Scientist: Here are a nanobody and its target, the cobalamin biosynthesis protein CbiX from Hydrogenophilus.

Target: MTATNHTAPHPEPTPRRALVLFAHGARNPEWAEPLRYAQSVLSERLPDHTVTVAFLEFLSPTLTEAVMELAPTHSEIVIVPWFVAEGGHLQRDLPQLVNNLATRYPAVQFSCFPPIGTLEPVIRAIADAVVATLSAS

Starting nanobody: QVQLQESGGGLVQPGGSLRLSCAASGSITSNNYVGWYRQAPGKQREPVAISLSPSDIEYAEPVKGRFTISRDNAQNKVYLQMNSLKPEDTAVYYCWLRDSSTFRNSWGQGTQVTVSS

Structure prediction before any mutation:
């Protein structure tokens, strides 16, 4: 036998990627409605991805809970911070949290976007929306 | 990409000691987590001892008080001192490094530790 069965130490879940839209959260569940709309749009556009939401505080699931559900069946988890800009929470707490999860789930490849509000196409889309609203036609 | 090379594994009797070494091909910086994972036959790879920084170290509960991780910054080496070894410590031990900003892991090839009478 010329090949070994000693594979990588990380059991490979399904070949699916997961995308986690990660937001602060709020006590009022309606706060999350625009995020859930974005989830549905992304799910339609990315049918080969699992698109889920997670929250830092107040709403379920937390990021840890979402990852616990995804890790058995996904080999890659991409975190999209649903924030306008990088604040104190994101500068320190999110990388620490993701590193803790990466330690616990070594078979999963994690990556993390910059806050979506800092992406140029998002900034342009916001500006377009503001202009369109002012035009109120 | 940092390359990692382990040494020091072998066969040892219960109650014995081993010291594992890991040589890194580049500098280990303060932004690197370093440490040791292990994988026993038929089990998933699990963390054993993790140095998040020179002063911030975590141990898995089964090895706490028996295993000690240390660094030699001048030589870019990481060590695992394993004392009071038990048969359940039998596993392949992997040196490991993660870039904390990109979350990318680097793994050594592993060194076998066998604890048997």
């Amino acid at each position: 036998m010329t090949a070994t069965n000693h594979t990588a130490p990380h059991p490979e879940p399904t070949p699916r990627r997961a995308l986690v839209l990660f937001a602060h959260g709020a006590r009022n569940p309606e706060w999350a409605e625009p995020l859930r709309y974005a989830q549905s749009v992304l799910s339609e556009r990315l049918p080969d991805h699992t698109v889920t939401v997670a929250f830092l505080e107040f709403l379920s699931p937390t990021l840890t809970e979402a990852v616990m559900e995804l890790a058995p069946t996904h080999s890659e988890i991409v975190i999209v911070p649903w924030f306008v800009a990088e604040g104190g929470h994101l500068q320190r707490d999110l990388p620490q949290l993701v590193n803790n999860l990466a330690t616990r789930y070594p078979a999963v490849q994690f990556s993390c976007f910059p806050p979506i509000g800092t992406l140029e196409p998002v900034i342009r889309a916001i500006a377009d929306a503001v202009v369109a609203t002012l035009s109120a036609s | 990409q940092v390359q990692l090379q382990e040494s020091g594994g072998g066969l040892v009797q219960p109650g014995g000691s081993l010291r594992l070494s890991c040589a890194a091909s580049g500098s280990i910086t303060s932004n690197n987590y370093v440490g040791w994972y292990r994988q026993a036959p038929g089990k998933q790879r699990e963390p054993v001892a993790i140095s998040l920084s020179p002063s911030d170290i975590e141990y898995a509960e089964p090895v706490k008080g028996r295993f000690t991780i240390s660094r030699d910054n001048a030589q870019n080496k990481v060590y695992l001192q394993m004392n009071s070894l038990k048969p359940e410590d039998t596993a392949v031990y992997y040196c490991w490094l993660r870039d904390s900003s990109t979350f990318r892991n680097s793994w050594g090839q592993g060194t076998q530790v066998t604890v048997s009478s």

How does it sit?

Colleague: Against a helix and the loop and strand that follow. Numbering each chain sequentially, the nanobody's Y33, R98 and S100 gather around the target's helical N99. Its F103 lies between helix and strand, while framework residues Y37 and W107 rest on the target's loop residue P106. All structures and outcomes here are computed, with no affinity measured.

Scientist: Starting with that as the reference, what about Y33R? This CDR1 tyrosine packs on target N99.

Colleague: The mutant ranks far lower and has no reliable pose. A flexible, charged side chain probably cannot replace the flat ring.

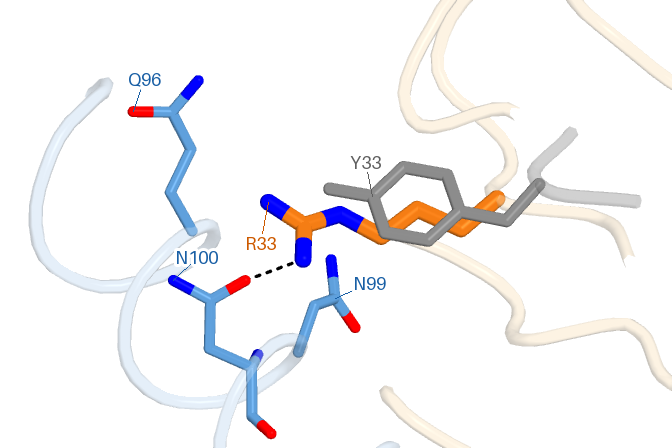
Y33R near target Q96, N99 and N100, with the old side chain gray, the new one orange and target residues blue. Dashes in these pictures mark polar contacts in a single prediction; the description keeps to bonds found in a majority of the models.

Scientist: And Y33R/N105Q, which also changes a CDR3 asparagine grazing target P106?

Colleague: It is much less likely to bind, by the model, with no dependable placement. Y33R alone does that, so we learn little about the glutamine.

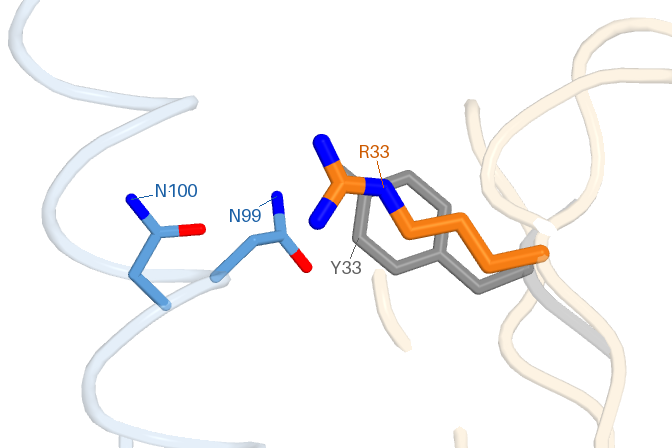
Y33R overlaid on the reference pose, near target N99 and N100.

Scientist: What about D99V in CDR3? The aspartate only brushes target N99.

Colleague: The ranking hardly moves, so the reference stays. Valine finds no steady contact, and the acid seems dispensable.

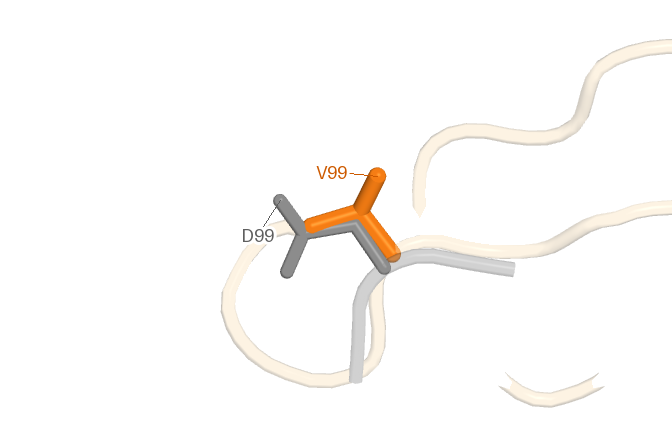
D99V, with no target residue close enough to draw.

Scientist: Y33L puts an aliphatic side chain where the ring meets target N99. What follows?

Colleague: That is expected to reduce affinity sharply, and no convincing pose emerges. Hydrophobicity alone apparently falls short of what tyrosine offers.

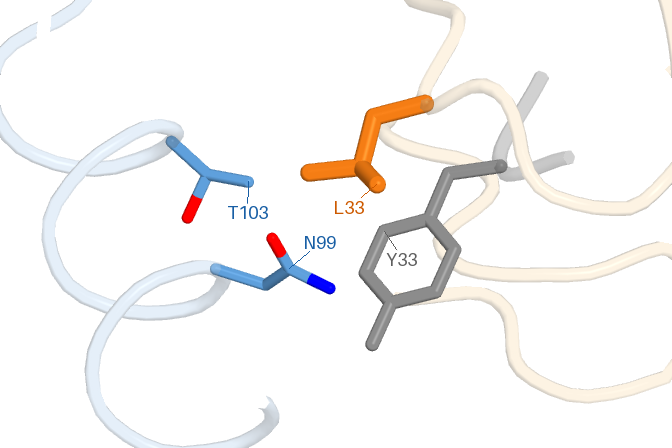
Y33L near target N99 and T103.

Scientist: How about S100A/F103Y in CDR3? The serine's backbone hydrogen-bonds to target N99, and the phenylalanine packs on target P95, V98, N99 and F110.

Colleague: It ranks about level, and neither mutation is kept. Alanine preserves the bond, which needs no hydroxyl. Tyrosine trades target P95 for S111, keeps the other packing and bonds through its backbone to target Q109. Either ring seems to fit.

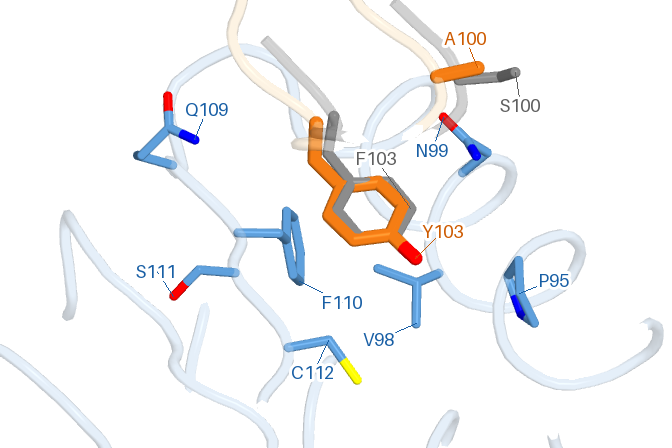
S100A/F103Y with target P95, V98, N99 and Q109 through C112.

Scientist: R98D/F103Q changes that ring and a CDR3 arginine, which hydrogen-bonds to target T103 and N99, including the latter's backbone, and packs on target A102.

Colleague: Binding becomes far less likely, by the model, and the pose is unresolved. Aspartate lacks arginine's reach and hydrogen-bond donors, while glutamine lacks the ring. Either could be responsible.

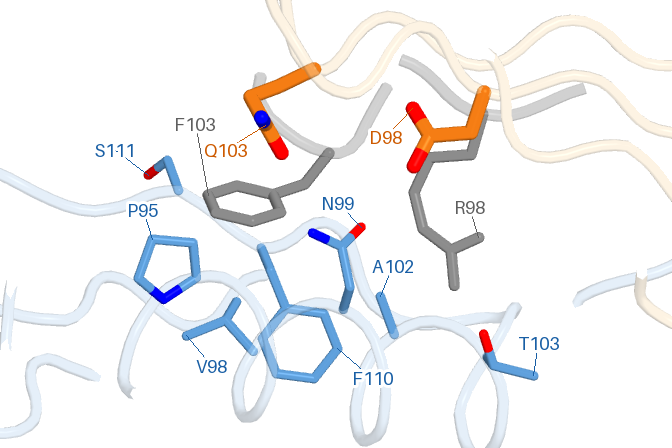
R98D/F103Q overlaid on the reference pose, near target V98, N99, A102, T103 and F110.

Scientist: And F103L by itself, at the ring covering target P95, V98, N99 and F110?

Colleague: A large drop in affinity is expected, with no trustworthy pose. Leucine may be too small to span helix and strand.

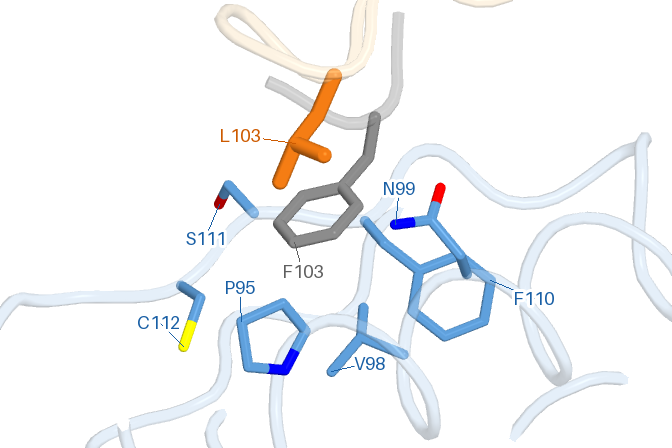
F103L overlaid on the reference pose, near target P95, V98, N99 and F110.

Scientist: What does L52K do? That CDR2 leucine has no steady partner.

Colleague: It is expected to enhance affinity greatly and becomes the reference. Lysine hydrogen-bonds to target N100, and the nanobody's I50 now packs on target T103. A long donor plausibly reaches a polar part of the helix that leucine cannot use.

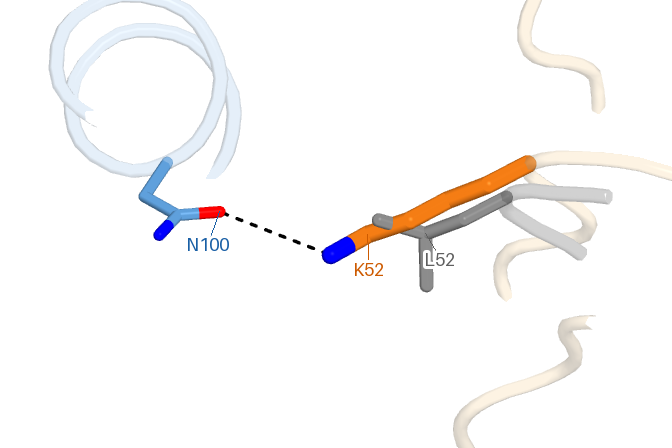
L52K beside target N100.

Scientist: Next is F103T/R104T, replacing the ring between helix and strand and a CDR3 arginine skimming target Q109.

Colleague: This mutant ranks lower. The pose shifts, with the threonine at 103 packing only on target S111 and its neighbor still skimming Q109. The nanobody's Y33 and W96 gain helix contacts, but its R98 loses bonds and its P47 leaves target T103. I suspect the missing ring, though both mutations could contribute.

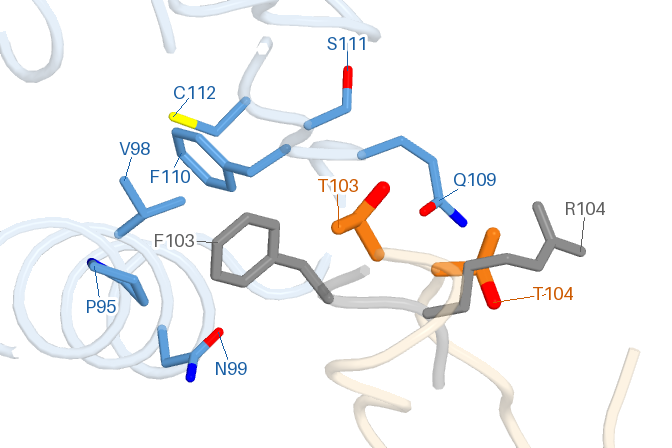
F103T/R104T with target P95, V98, N99 and Q109 through C112.

Scientist: And D99N/N105Q? The aspartate now has no steady contact, and the asparagine grazes target P106, V108 and Q109.

Colleague: The pair is more likely to bind, by the model, and joins L52K in the reference. The nanobody's Q105 hydrogen-bonds to the backbone of target P106, while its new N99 only brushes target N99. Glutamine's extra length may help, but so might removing the charge.

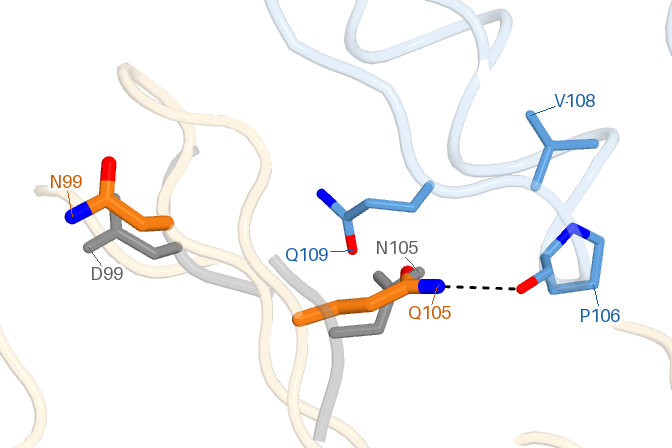
D99N/N105Q with target P106, V108 and Q109.

Scientist: What about Y33N/S100G, at the ring and the backbone bond that both meet target N99?

Colleague: It ranks much lower, without a credible pose. Losing the tyrosine fits the earlier pattern, although glycine might also loosen CDR3.

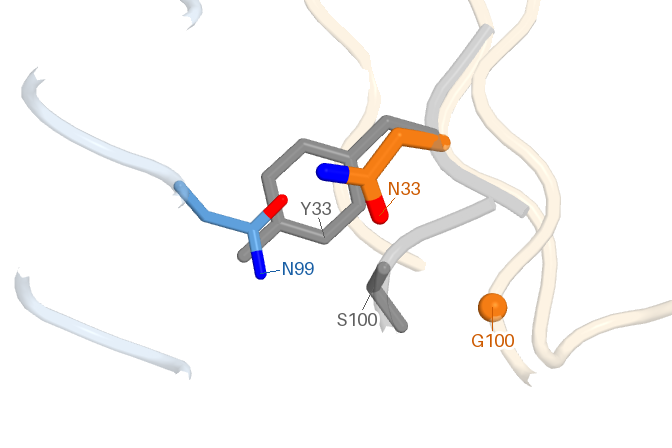
Y33N/S100G overlaid on the reference pose, near target N99.

Scientist: Q105V replaces the glutamine bonded to target P106's backbone. How does it fare?

Colleague: Expected affinity is greatly reduced. Valine merely grazes target Q109, and the nanobody's I50 leaves target T103. A short, nonpolar side chain cannot donate that bond, which probably accounts for some of the loss.

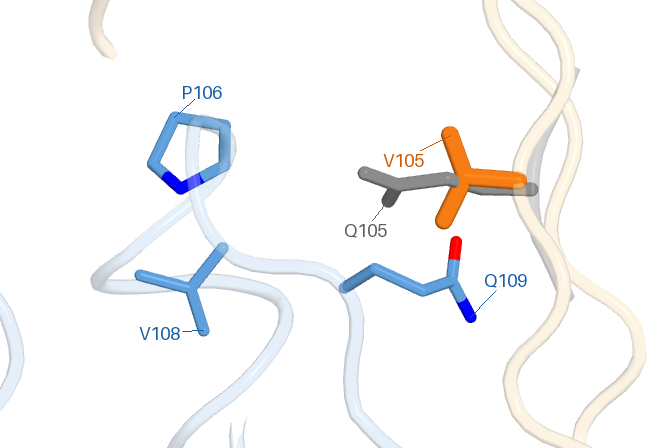
Q105V with target P106, V108 and Q109.

Scientist: And R98N, where the arginine engages target N99, A102 and T103?

Colleague: The model makes it far less likely to bind. Asparagine keeps only a bond to target N99. The nanobody's Y33, K52 and W96 pick up helix contacts, but its I50 packing and Q105 bond disappear. Asparagine seems too short to tie those helix residues together.

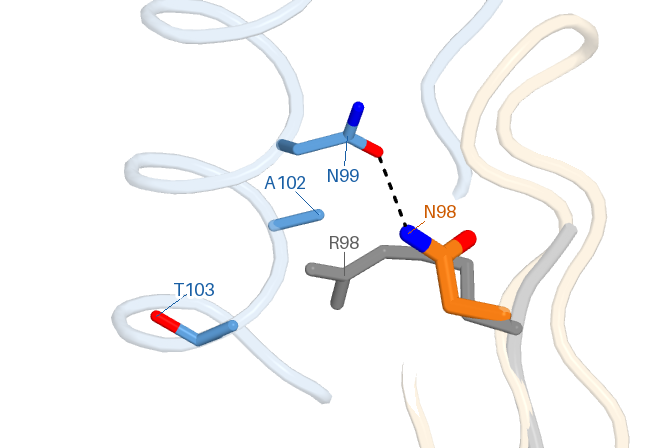
R98N with target N99, A102 and T103.

Scientist: R98L/Q105N changes the same arginine and the glutamine bonded to target P106.

Colleague: That ranks lower than the reference. Leucine packs on target N99 and A102 without hydrogen bonds, and asparagine keeps the P106 bond. The nanobody's Y33, K52 and W96 again gain contacts as its I50 loses one. Arginine's lost bonds are the likelier cause, though the pair leaves that open.

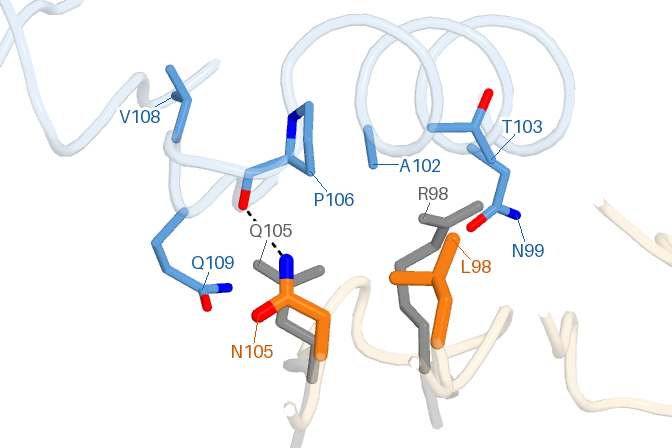
R98L/Q105N with target N99, A102, T103 and P106.

Scientist: What about K52L/Q105N? In this reference, the lysine only grazes target N100, while the glutamine bonds to target P106.

Colleague: Restoring those starting residues is expected to reduce affinity. Leucine has no steady partner, and asparagine just brushes target P106 and Q109. Both longer polar side chains may matter, but their shares cannot be separated.

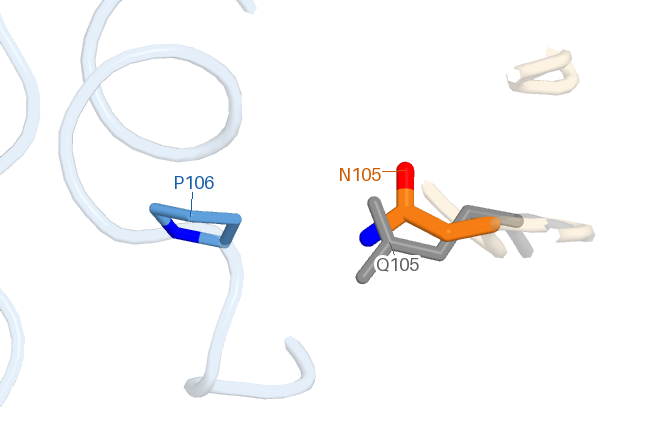
Q105N beside target P106, with the reference overlaid on the mutant's pose.

Scientist: And N99L, at the nanobody asparagine that brushes target N99?

Colleague: The ranking falls steeply, and no reliable pose remains. The contacts do not explain it, especially since valine is tolerated in the starting design.

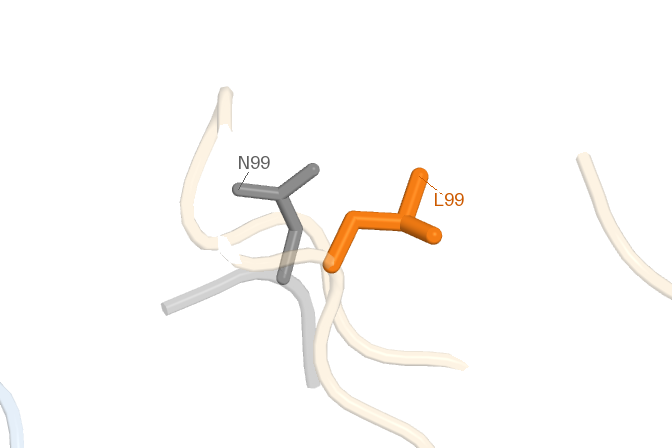
N99L overlaid on the reference pose, with no target residue close enough to draw.

Scientist: Which design comes out best?

Colleague: L52K/D99N/N105Q ranks far higher than the start, with a moderately confident predicted interface.

Final nanobody: QVQLQESGGGLVQPGGSLRLSCAASGSITSNNYVGWYRQAPGKQREPVAISKSPSDIEYAEPVKGRFTISRDNAQNKVYLQMNSLKPEDTAVYYCWLRNSSTFRQSWGQGTQVTVSS

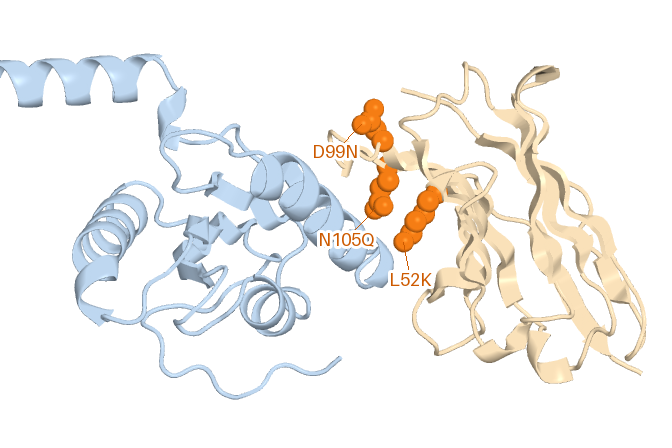
The final complex, with the target pale blue, the nanobody pale orange and the mutated side chains as orange spheres.

Scientist: So what does this target want from a binder?

Colleague: The predictions favor tyrosine at nanobody position 33 against target N99, arginine at 98 bonding along the helix, and phenylalanine or tyrosine at 103 bridging helix and strand. They also favor lysine at 52, though its bond to target N100 comes and goes, and glutamine at 105 for the loop backbone, together with asparagine at 99. Position 100 contributes through its backbone. Framework residues Y37 and W107 cover target P106, and P47 and I50 pack on target T103, though none of these four is varied. The predictions argue against losing the ring at 33 or 103, shortening 98, or placing valine at 105 or leucine at 99.